Student: The target is a bacterial GatB/YqeY domain-containing protein.

Target sequence: MSDSILDRVKQDLTDAMKAQDDVRRRALRSLRAALANKEIAKRRAGGDSSLEEQEELAVVQKQVKQRRDSIEQYEEADRDDLAQKEREEIEVLEDYLPDRLSEEELAERLDTIIDDVGATSMADMGPVMGRAMDELRGRVDGNRVREMVQDRLSD

Starting minibinder: SPPTPRERRAGWTPEARQIVVELRVGLREIEQNAQDIGDSRLADSAIAIDERLEALAAADPFSDEGARELLREYRRLMREFRRALAAQ

Predicted complex (target, then binder):
Amino acid sequence: MSDSILDRVKQDLTDAMKAQDDVRRRALRSLRAALANKEIAKRRAGGDSSLEEQEELAVVQKQVKQRRDSIEQYEEADRDDLAQKEREEIEVLEDYLPDRLSEEELAERLDTIIDDVGATSMADMGPVMGRAMDELRGRVDGNRVREMVQDRLSD
Amino acid sequence: SPPTPRERRAGWTPEARQIVVELRVGLREIEQNAQDIGDSRLADSAIAIDERLEALAAADPFSDEGARELLREYRRLMREFRRALAAQ
């Protein structure tokens, strides 16, 4: 069976602790905690389901975004030392995201999605965006996807 | 047109910037370690403060009084956390 991100994080955290790798340890402890908390919240809301892959990817993306926001704030406070630590942690977290699609790969996937939905106009924007984000979460910039779909469905 | 987040933050006082840094650093520490303590209330409290920090940072105008209030709440939580950690 394929490993979940949480399973990978647990193993990688053990390895980071043995290697005394502080950067990986800090990043992976935060990610493990965030994944565990999301899983608990999901069970409280409606069931015993573990997280789906897309839900795990969303957690990783949020962890990265929070660090990017912190970098800006630390730099504005003249705390480049803290900002640098955040950058190092982002590099660790990005290993849990799939490789980002190139522009060409994204275009091919969007063309396929548009064909599958049967979309021909801006009225179909919602269904196309819904399908695209379901399939491509974590690999693409949502604003960029929206722009590319608009270009394809306009005229 | 509305200011960007960076433009809004340009008007923050040095005190406000220091408060936000202290909160970010400390909430990360609690988040990382709350599971090891086995105290979900500490984790839930840190999450709640972090959500209020996000709202505060997004507010226009920034509320210096709101920031000081949040810092006091956070410092109480951090003392609680440190006691729980020392008792491990």
């Amino acid at each position: 069976m394929s490993d979940s991100i949480l399973d990978r994080v647990k193993q990688d955290l053990t390895d980071a602790m043995k290697a005394q790798d502080d950067v990986r340890r800090r990043a992976l402890r935060s990610l493990r905690a965030a994944l565990a908390n999301k899983e608990i919240a999901k069970r409280r809301a409606g069931g015993d389901s573990s997280l789906e892959e897309q839900e795990e990817l969303a957690v990783v993306q949020k962890q990265v975004k929070q660090r990017r926001d912190s970098i800006e704030q630390y730099e504005e406070a003249d705390r480049d030392d803290l900002a640098q630590k955040e950058r190092e942690e982002i590099e660790v977290l990005e290993d849990y995201l799939p490789d980002r699609l190139s522009e060409e790969e994204l275009a091919e996937r969007l063309d396929t999605i548009i064909d599958d939905v049967g979309a021909t106009s801006m009225a179909d924007m919602g269904p196309v965006m819904g399908r695209a984000m379901d399939e491509l979460r974590g690999r693409v910039d949502g604003n960029r996807v929206r722009e590319m779909v608009q270009d394809r469905l306009s005229d | 047109s509305p200011p960007t987040p960076r433009e809004r933050r340009a008007g923050w006082t040095p005190e406000a910037r220091q408060i936000v840094v202290e909160l970010r650093v400390g909430l990360r520490e609690i988040e990382q370690n709350a599971q090891d303590i086995g105290d979900s209330r500490l984790a839930d409290s840190a999450i709640a403060i972090d959500e209020r920090l996000e709202a505060l940072a997004a507010a226009d105008p920034f509320s210096d009084e709101g920031a000081r209030e949040l810092l006091r709440e956070y410092r109480r939580l951090m003392r609680e956390f440190r006691r729980a950690l020392a008792a491990q």

Tutor: Every structure and binding outcome here comes from prediction, with nothing measured.

Student: What happens when the binder's glutamine 35 goes to tryptophan and aspartate 60 to phenylalanine?

Tutor: Predicted affinity increases, and this mutant becomes the parent sequence. Gln35, on the binder's second helix, rests against target Ala33, whereas tryptophan lies against target Arg32 and Ala36. Its broad ring may suit the alanine methyl and the hydrocarbon part of the arginine. Binder position 60, in a loop, makes no lasting contact before or after. Since the mutations come together, neither can take the credit alone.

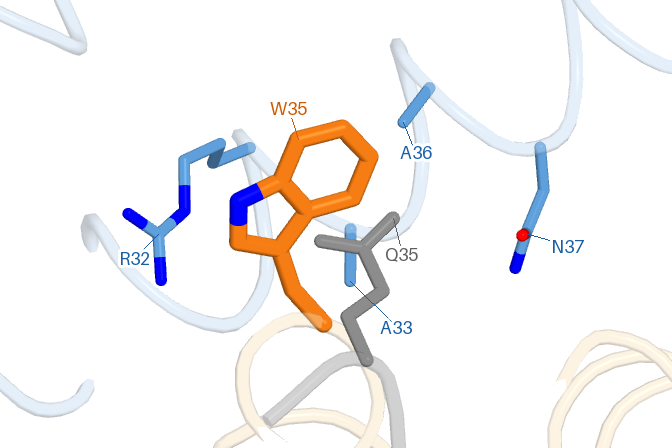
Glutamine 35 to tryptophan, with the old side chain gray, the new one orange, and target Arg32, Ala33, Ala36 and Asn37 blue. These views use one predicted model apiece and draw its polar contacts as dashes; the text follows the consensus of the predictions, so the two can differ.

Student: What about glutamate 31 to histidine with glutamate 54 to lysine?

Tutor: That mutant comes out behind in the prediction, so the parent sequence stays. On the second helix, Glu31 grazes target Arg29 and Ala33, and histidine grazes only Ala33. On the third, Glu54 hydrogen-bonds to target Gln66, while lysine loses that bond and sits near target Lys62. Repulsion between those positive charges could contribute, though the histidine may also matter.

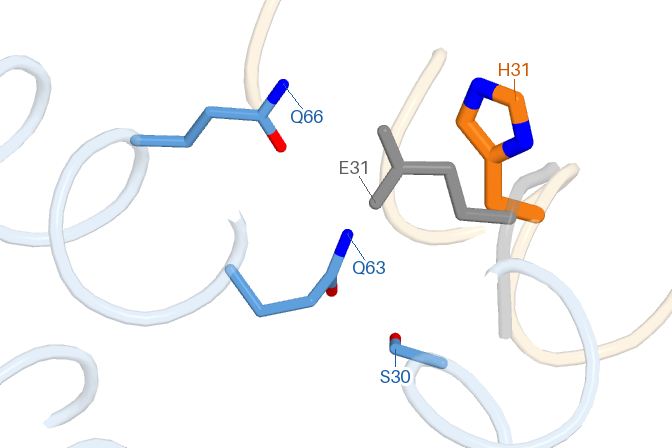
Glutamate 31 to histidine, beside target Ser30, Gln63 and Gln66.

Student: And the binder's tyrosine 74 to histidine?

Tutor: The modelled interface improves, and His74 joins the parent sequence. Neither side chain at this fourth-helix position holds a contact with the target. Elsewhere, binder Arg24 gains packing against target Gln73, and binder Glu31 now meets target Ser30 and hydrogen-bonds to it. The effect seems indirect, perhaps a small adjustment in how the helices sit.

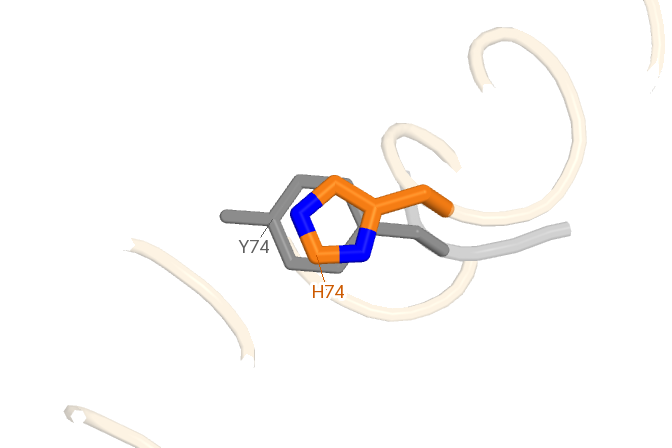
Tyrosine 74 to histidine on the binder, with no target residue near enough to draw.

Student: How does arginine 9 to lysine fare?

Tutor: It is expected to be a weaker binder and is set aside. From the first helix, Arg9 forms salt bridges with target Glu72 and Glu76 and lies against Gln73 and Glu76. Lysine keeps the positive charge but none of those contacts, and binder Arg24 also loses its packing on target Gln73. Charge alone appears insufficient here.

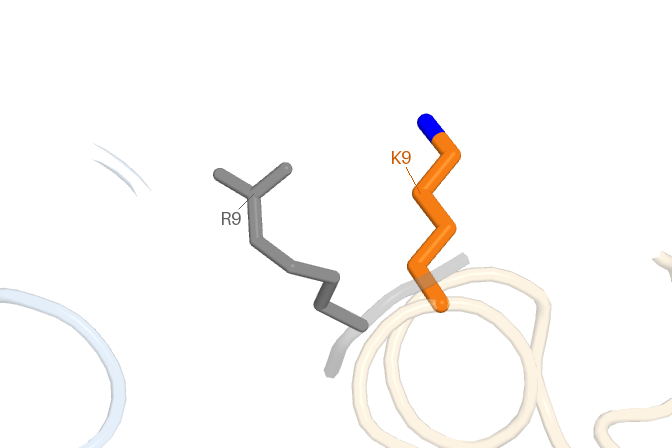
Arginine 9 to lysine, with the old binder laid onto the new pose and no target residue near enough to draw.

Student: What does arginine 28 to serine do?

Tutor: Predicted affinity decreases sharply, so arginine stays. Arg28, on the second helix, bridges to target Glu86 and Glu89 and leans on target Arg67 despite their shared charge. Serine, short and neutral, presumably cannot reach these partners, and it makes no stable contact. The loss spreads to binder Gln32, which gives up its hydrogen bond to the backbone of target Arg26 and its bonding and packing with target Ser30.

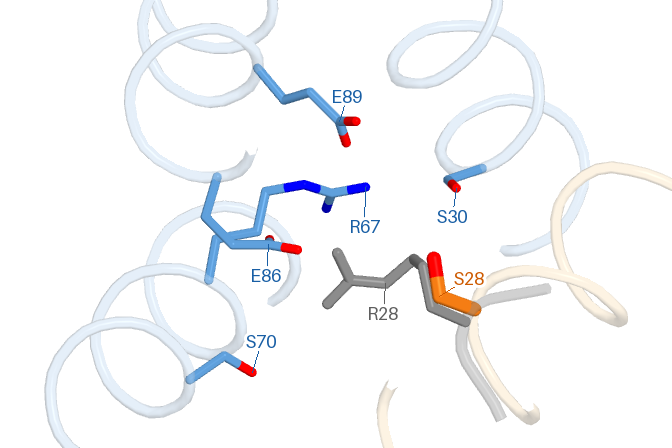
Arginine 28 to serine, among target Ser30, Arg67, Ser70, Glu86 and Glu89.

Student: Suppose arginine 17 goes to valine and arginine 28 to valine.

Tutor: The mutant falls far behind in the prediction and is dropped. In the parent sequence, Arg17 on the second helix pairs with target Glu76, and Arg28 with target Glu86 and Glu89. Valine cannot form salt bridges, which is a plausible cause. However, the mutant cannot be placed reliably on the target, so its contacts are unknown, as is each mutation's share of the loss.

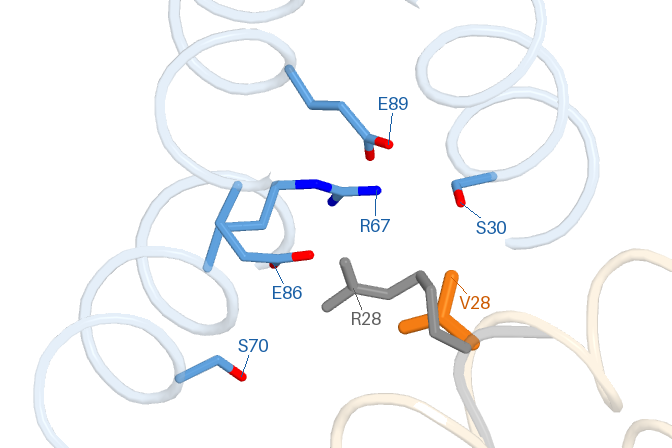
Arginine 28 to valine, with the mutant laid onto the earlier design's pose near target Arg67, Glu86 and Glu89.

Student: What about glutamate 31 to lysine by itself?

Tutor: The modelled interface deteriorates, and glutamate is retained. In the current parent sequence, Glu31 hydrogen-bonds to target Ser30 and Gln63. Lysine only brushes target Ala33, and binder Gln32 stops packing against target Arg26. Unlike a carboxylate, lysine's charged tip cannot accept hydrogen bonds, and it may be unwelcome near this arginine-rich part of the target.

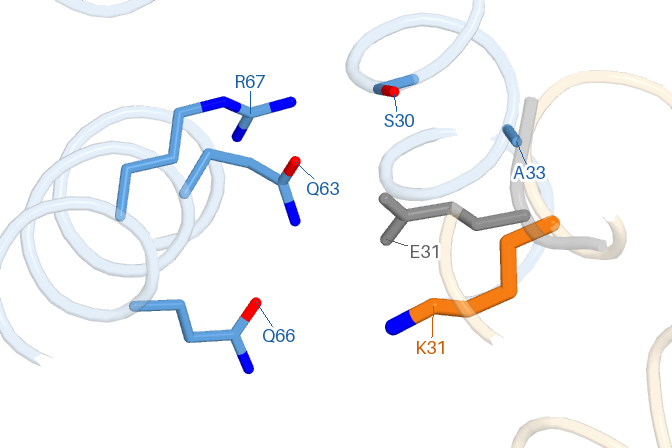
Glutamate 31 to lysine, near target Ser30, Ala33, Gln63, Gln66 and Arg67.

Student: And arginine 6 to lysine with tryptophan 35 to aspartate?

Tutor: Predicted affinity is about the same, so neither is kept. Either residue at position 6, on the first helix, only skims target Glu76. Asp35 replaces tryptophan's packing against target Arg32 and Ala36 with a salt bridge to Arg32, while binder Asp36 loses its own bridge to that arginine. Binder Gln32 gains a hydrogen bond to target Glu89 but loses packing with target Ser30. These exchanges may roughly cancel.

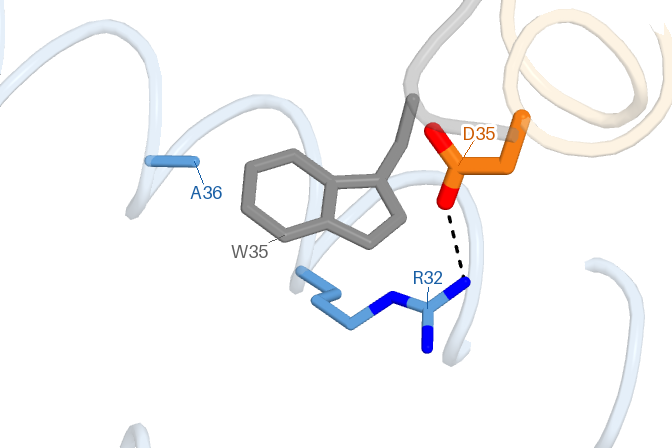
Tryptophan 35 to aspartate, beside target Arg32 and Ala36.

Student: How about alanine 43 to threonine and alanine 57 to valine?

Tutor: This mutant is expected to be a stronger binder, and it becomes the parent sequence. Both positions lie on the third helix. Thr43 lightly touches target Asn37, where alanine has no regular partner, and position 57 grazes target Gln73 either way. Binder Arg24 loses its packing against that glutamine. The contacts do not explain the gain.

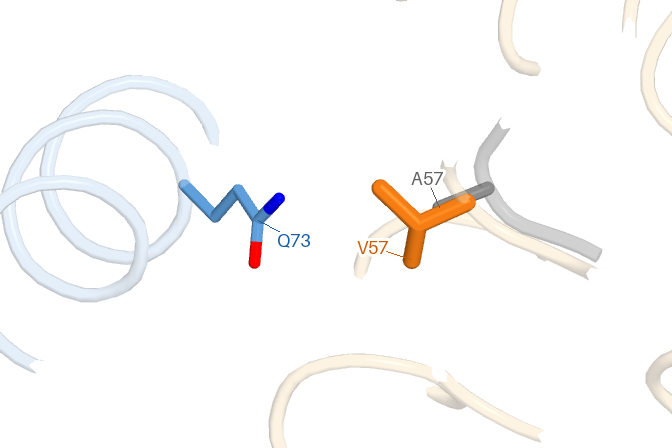
Alanine 57 to valine, next to target Gln73.

Student: What happens with arginine 28 to methionine?

Tutor: Predicted affinity decreases, and the parent sequence stands. Methionine still lies against target Arg67 but cannot make the salt bridges to target Glu86 and Glu89. The retained packing may be why the loss is milder than with serine, while the missing charge probably accounts for the shortfall.

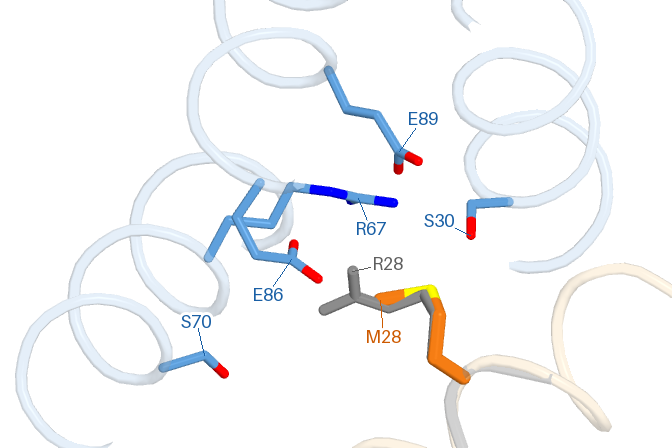
Arginine 28 to methionine, among target Ser30, Arg67, Ser70, Glu86 and Glu89.

Student: And arginine 6 to lysine with aspartate 44 to glycine?

Tutor: The mutant comes out level in the prediction and is not carried forward. Position 6 remains at the fringe of target Glu76. On the third helix, glycine removes the salt bridge from binder Asp44 to target Arg44, but binder Glu54 also ceases to sit near the like charge of target Asp69. That relief may compensate, or the bridge may be worth little.

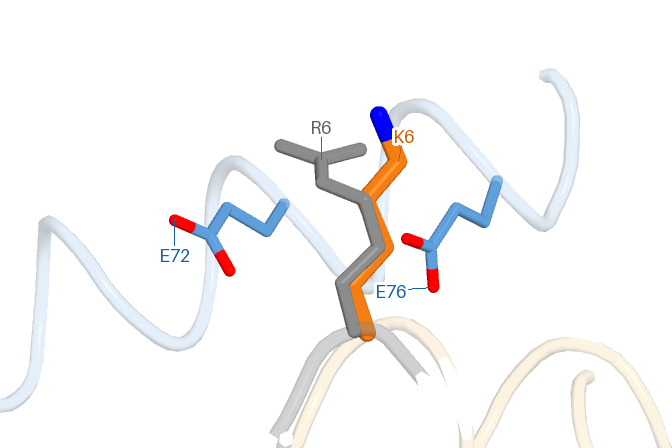
Arginine 6 to lysine, near target Glu72 and Glu76.

Student: What does tryptophan 35 to leucine do?

Tutor: The modelled interface is about as good as before, and tryptophan stays. Trp35 now rests on target Ala36, while leucine contacts target Arg32, Ala33 and Ala36. A smaller hydrophobic side chain seems to serve this patch equally well.

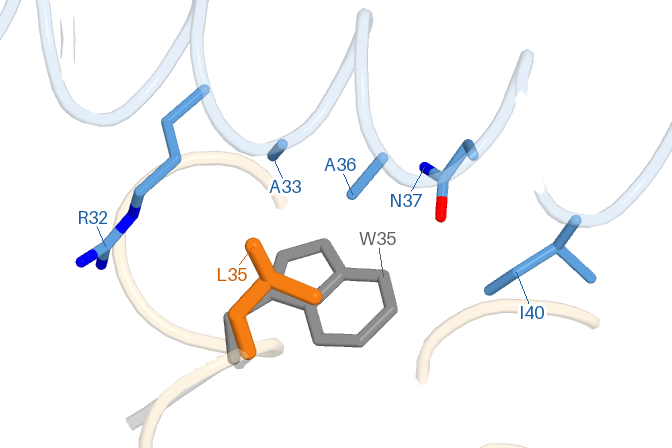
Tryptophan 35 to leucine, by target Arg32, Ala33, Ala36, Asn37 and Ile40.

Student: And arginine 9 to leucine?

Tutor: Predicted affinity hardly moves, leaving the parent sequence unchanged. Leucine gives up the salt bridges but nestles against target Glu72, Gln73 and Glu76. Binder Val20 gains packing with target Gln73 and binder Asp50 a hydrogen bond to target Gln66, while binder Arg24 loses its packing with target Ser70. Taken with the lysine mutant, this suggests that staying in contact matters more than charge at position 9.

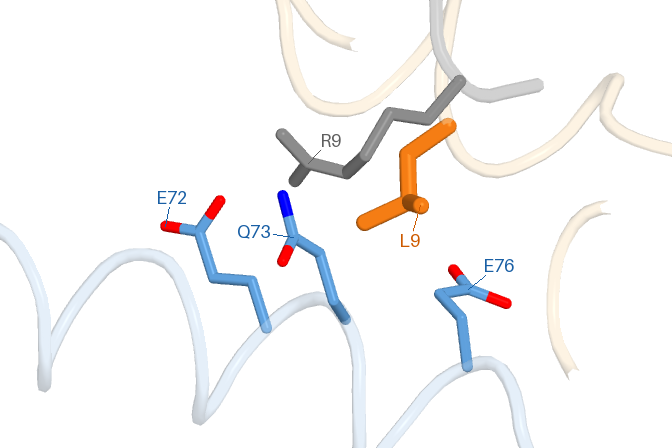
Arginine 9 to leucine, beside target Glu72, Gln73 and Glu76.

Student: What about glutamate 31 to aspartate with aspartate 50 to phenylalanine?

Tutor: The prediction is roughly a tie, and neither mutation is adopted. The shorter Asp31 still touches target Ser30 but lacks the hydrogen bonds to Ser30 and Gln63. Binder Gln32 also loses its hold on target Ser30 and the Arg26 backbone. On the third helix, Phe50 settles against target Gln66, which aspartate only grazes, and binder Arg17 gains contact with target Ala77. New packing may offset the lost bonds.

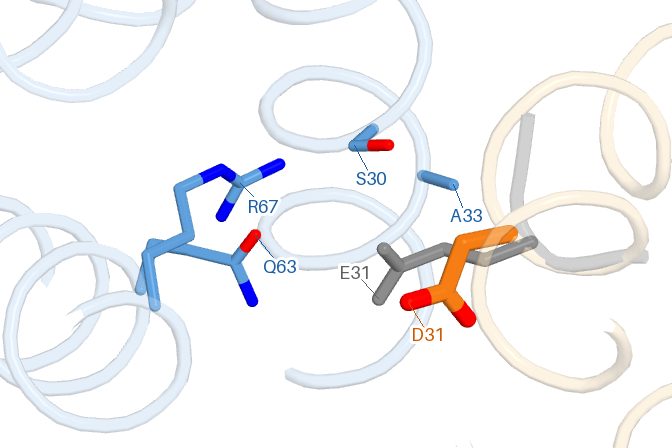
Glutamate 31 to aspartate, near target Ser30, Ala33, Gln63 and Arg67.

Student: How do aspartate 44 to proline and aspartate 64 to threonine fare?

Tutor: Expected binding strength is much the same, so the parent sequence remains. Proline removes the salt bridge to target Arg44, and position 64, on the fourth helix, has no consistent target partner in either form. Again the bridge looks dispensable.

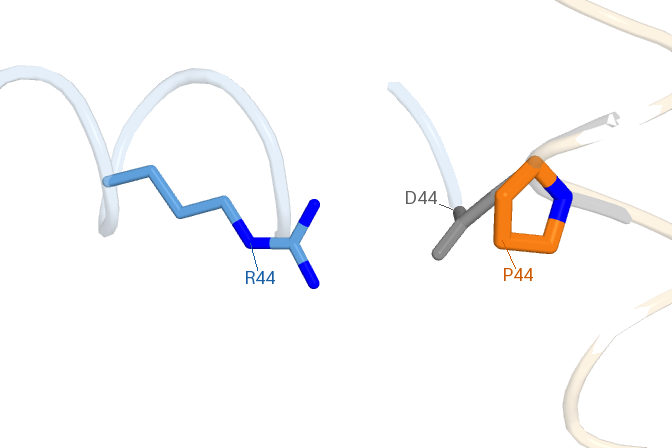
Aspartate 44 to proline on the binder, with target Arg44.

Student: What if aspartate 44 to proline comes with arginine 6 to proline?

Tutor: That also comes out even in the prediction and is not kept. The bridge to target Arg44 disappears, as does the faint contact between binder position 6 and target Glu76. Proline often disrupts helices, but both sites lie near the start of theirs, which may explain the tolerance.

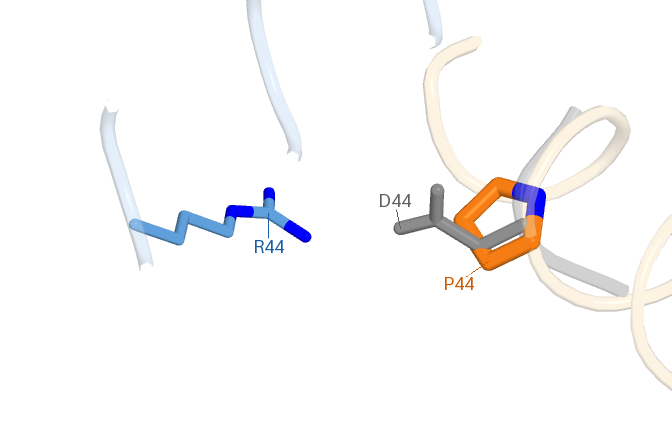
Aspartate 44 to proline in this mutant, shown with target Arg44.

Student: And arginine 17 to leucine with arginine 28 to lysine?

Tutor: Predicted affinity holds about steady, and the arginines stay. Leu17 loses the salt bridge to target Glu76 but lies along target Gln73, Glu76 and Ala77. Lys28, still near target Arg67, preserves the bridges to target Glu86 and Glu89. Alongside serine, valine and methionine, this suggests that position 28 needs both reach and positive charge.

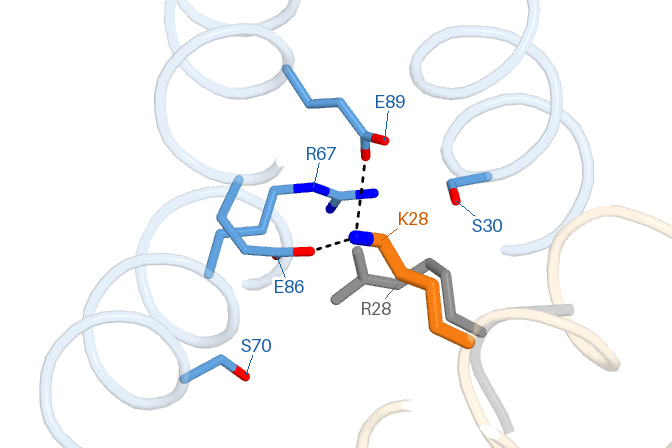
Arginine 28 to lysine, among target Ser30, Arg67, Ser70, Glu86 and Glu89.

Student: What about aspartate 36 to leucine with aspartate 44 to serine?

Tutor: The modelled interface neither improves nor deteriorates appreciably, so the parent sequence holds. Asp36, on the second helix, pairs with target Arg29, and Asp44 with target Arg44. Neither replacement maintains a contact. Binder Trp35 picks up packing against target Arg29, binder Gln32 loses a backbone hydrogen bond with that arginine, and binder Glu54 is no longer close to target Asp69. These salt bridges appear to offer little net benefit.

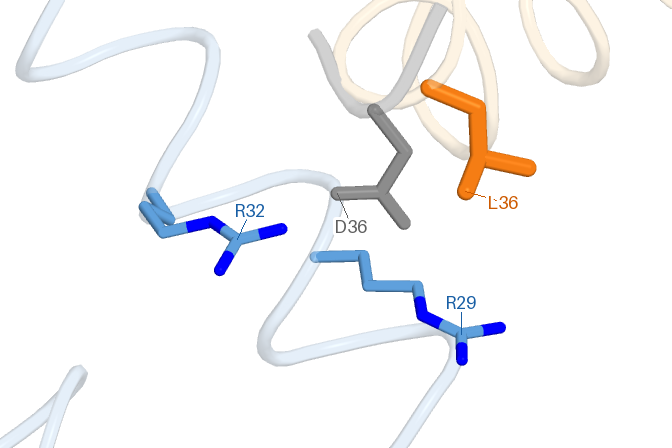
Aspartate 36 to leucine, beside target Arg29 and Arg32.

Student: Which design is best overall?

Tutor: The one combining glutamine 35 to tryptophan, alanine 43 to threonine, alanine 57 to valine, aspartate 60 to phenylalanine and tyrosine 74 to histidine. It comes out far ahead of the start in the prediction, with a confidently modelled interface.

Its sequence is: SPPTPRERRAGWTPEARQIVVELRVGLREIEQNAWDIGDSRLTDSAIAIDERLEALVAAFPFSDEGARELLREHRRLMREFRRALAAQ

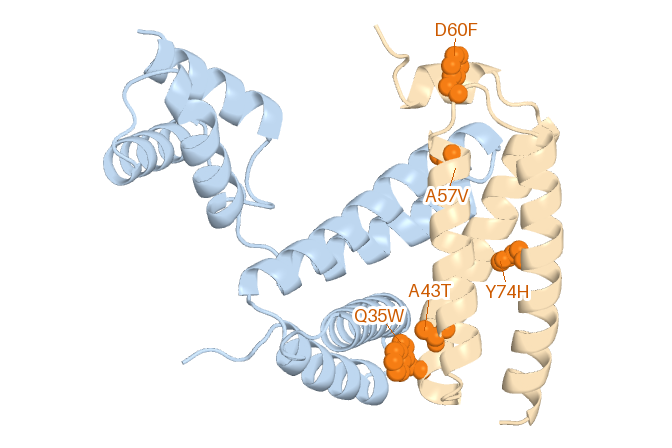
The whole final complex, with the target pale blue, the binder pale orange and side chains that differ from the start as orange spheres.

Student: So what does this target want from a binder?

Tutor: The predictions favor an interface built on the binder's second helix. The clearest preference is a long, positive side chain at 28, arginine or probably lysine, reaching target Glu86 and Glu89. Position 31 does best with an acidic residue near target Ser30. Positions 9 and 17 appear to need side chains that stay against the target helix around Glu76, as arginine and leucine do. Binder Val21, Arg24 and Val25 cover target Tyr74, and binder Gln32 bonds to target Arg26 and Ser30, though no mutant tests those positions.

Tryptophan and leucine serve similarly at 35, while positions 6, 36 and 44 look permissive. The predictions also favor His74 and the Thr43 and Val57 pair in the binder, despite little or no direct contact. They argue against short or uncharged side chains at 28, and against lysine at 9 or 31.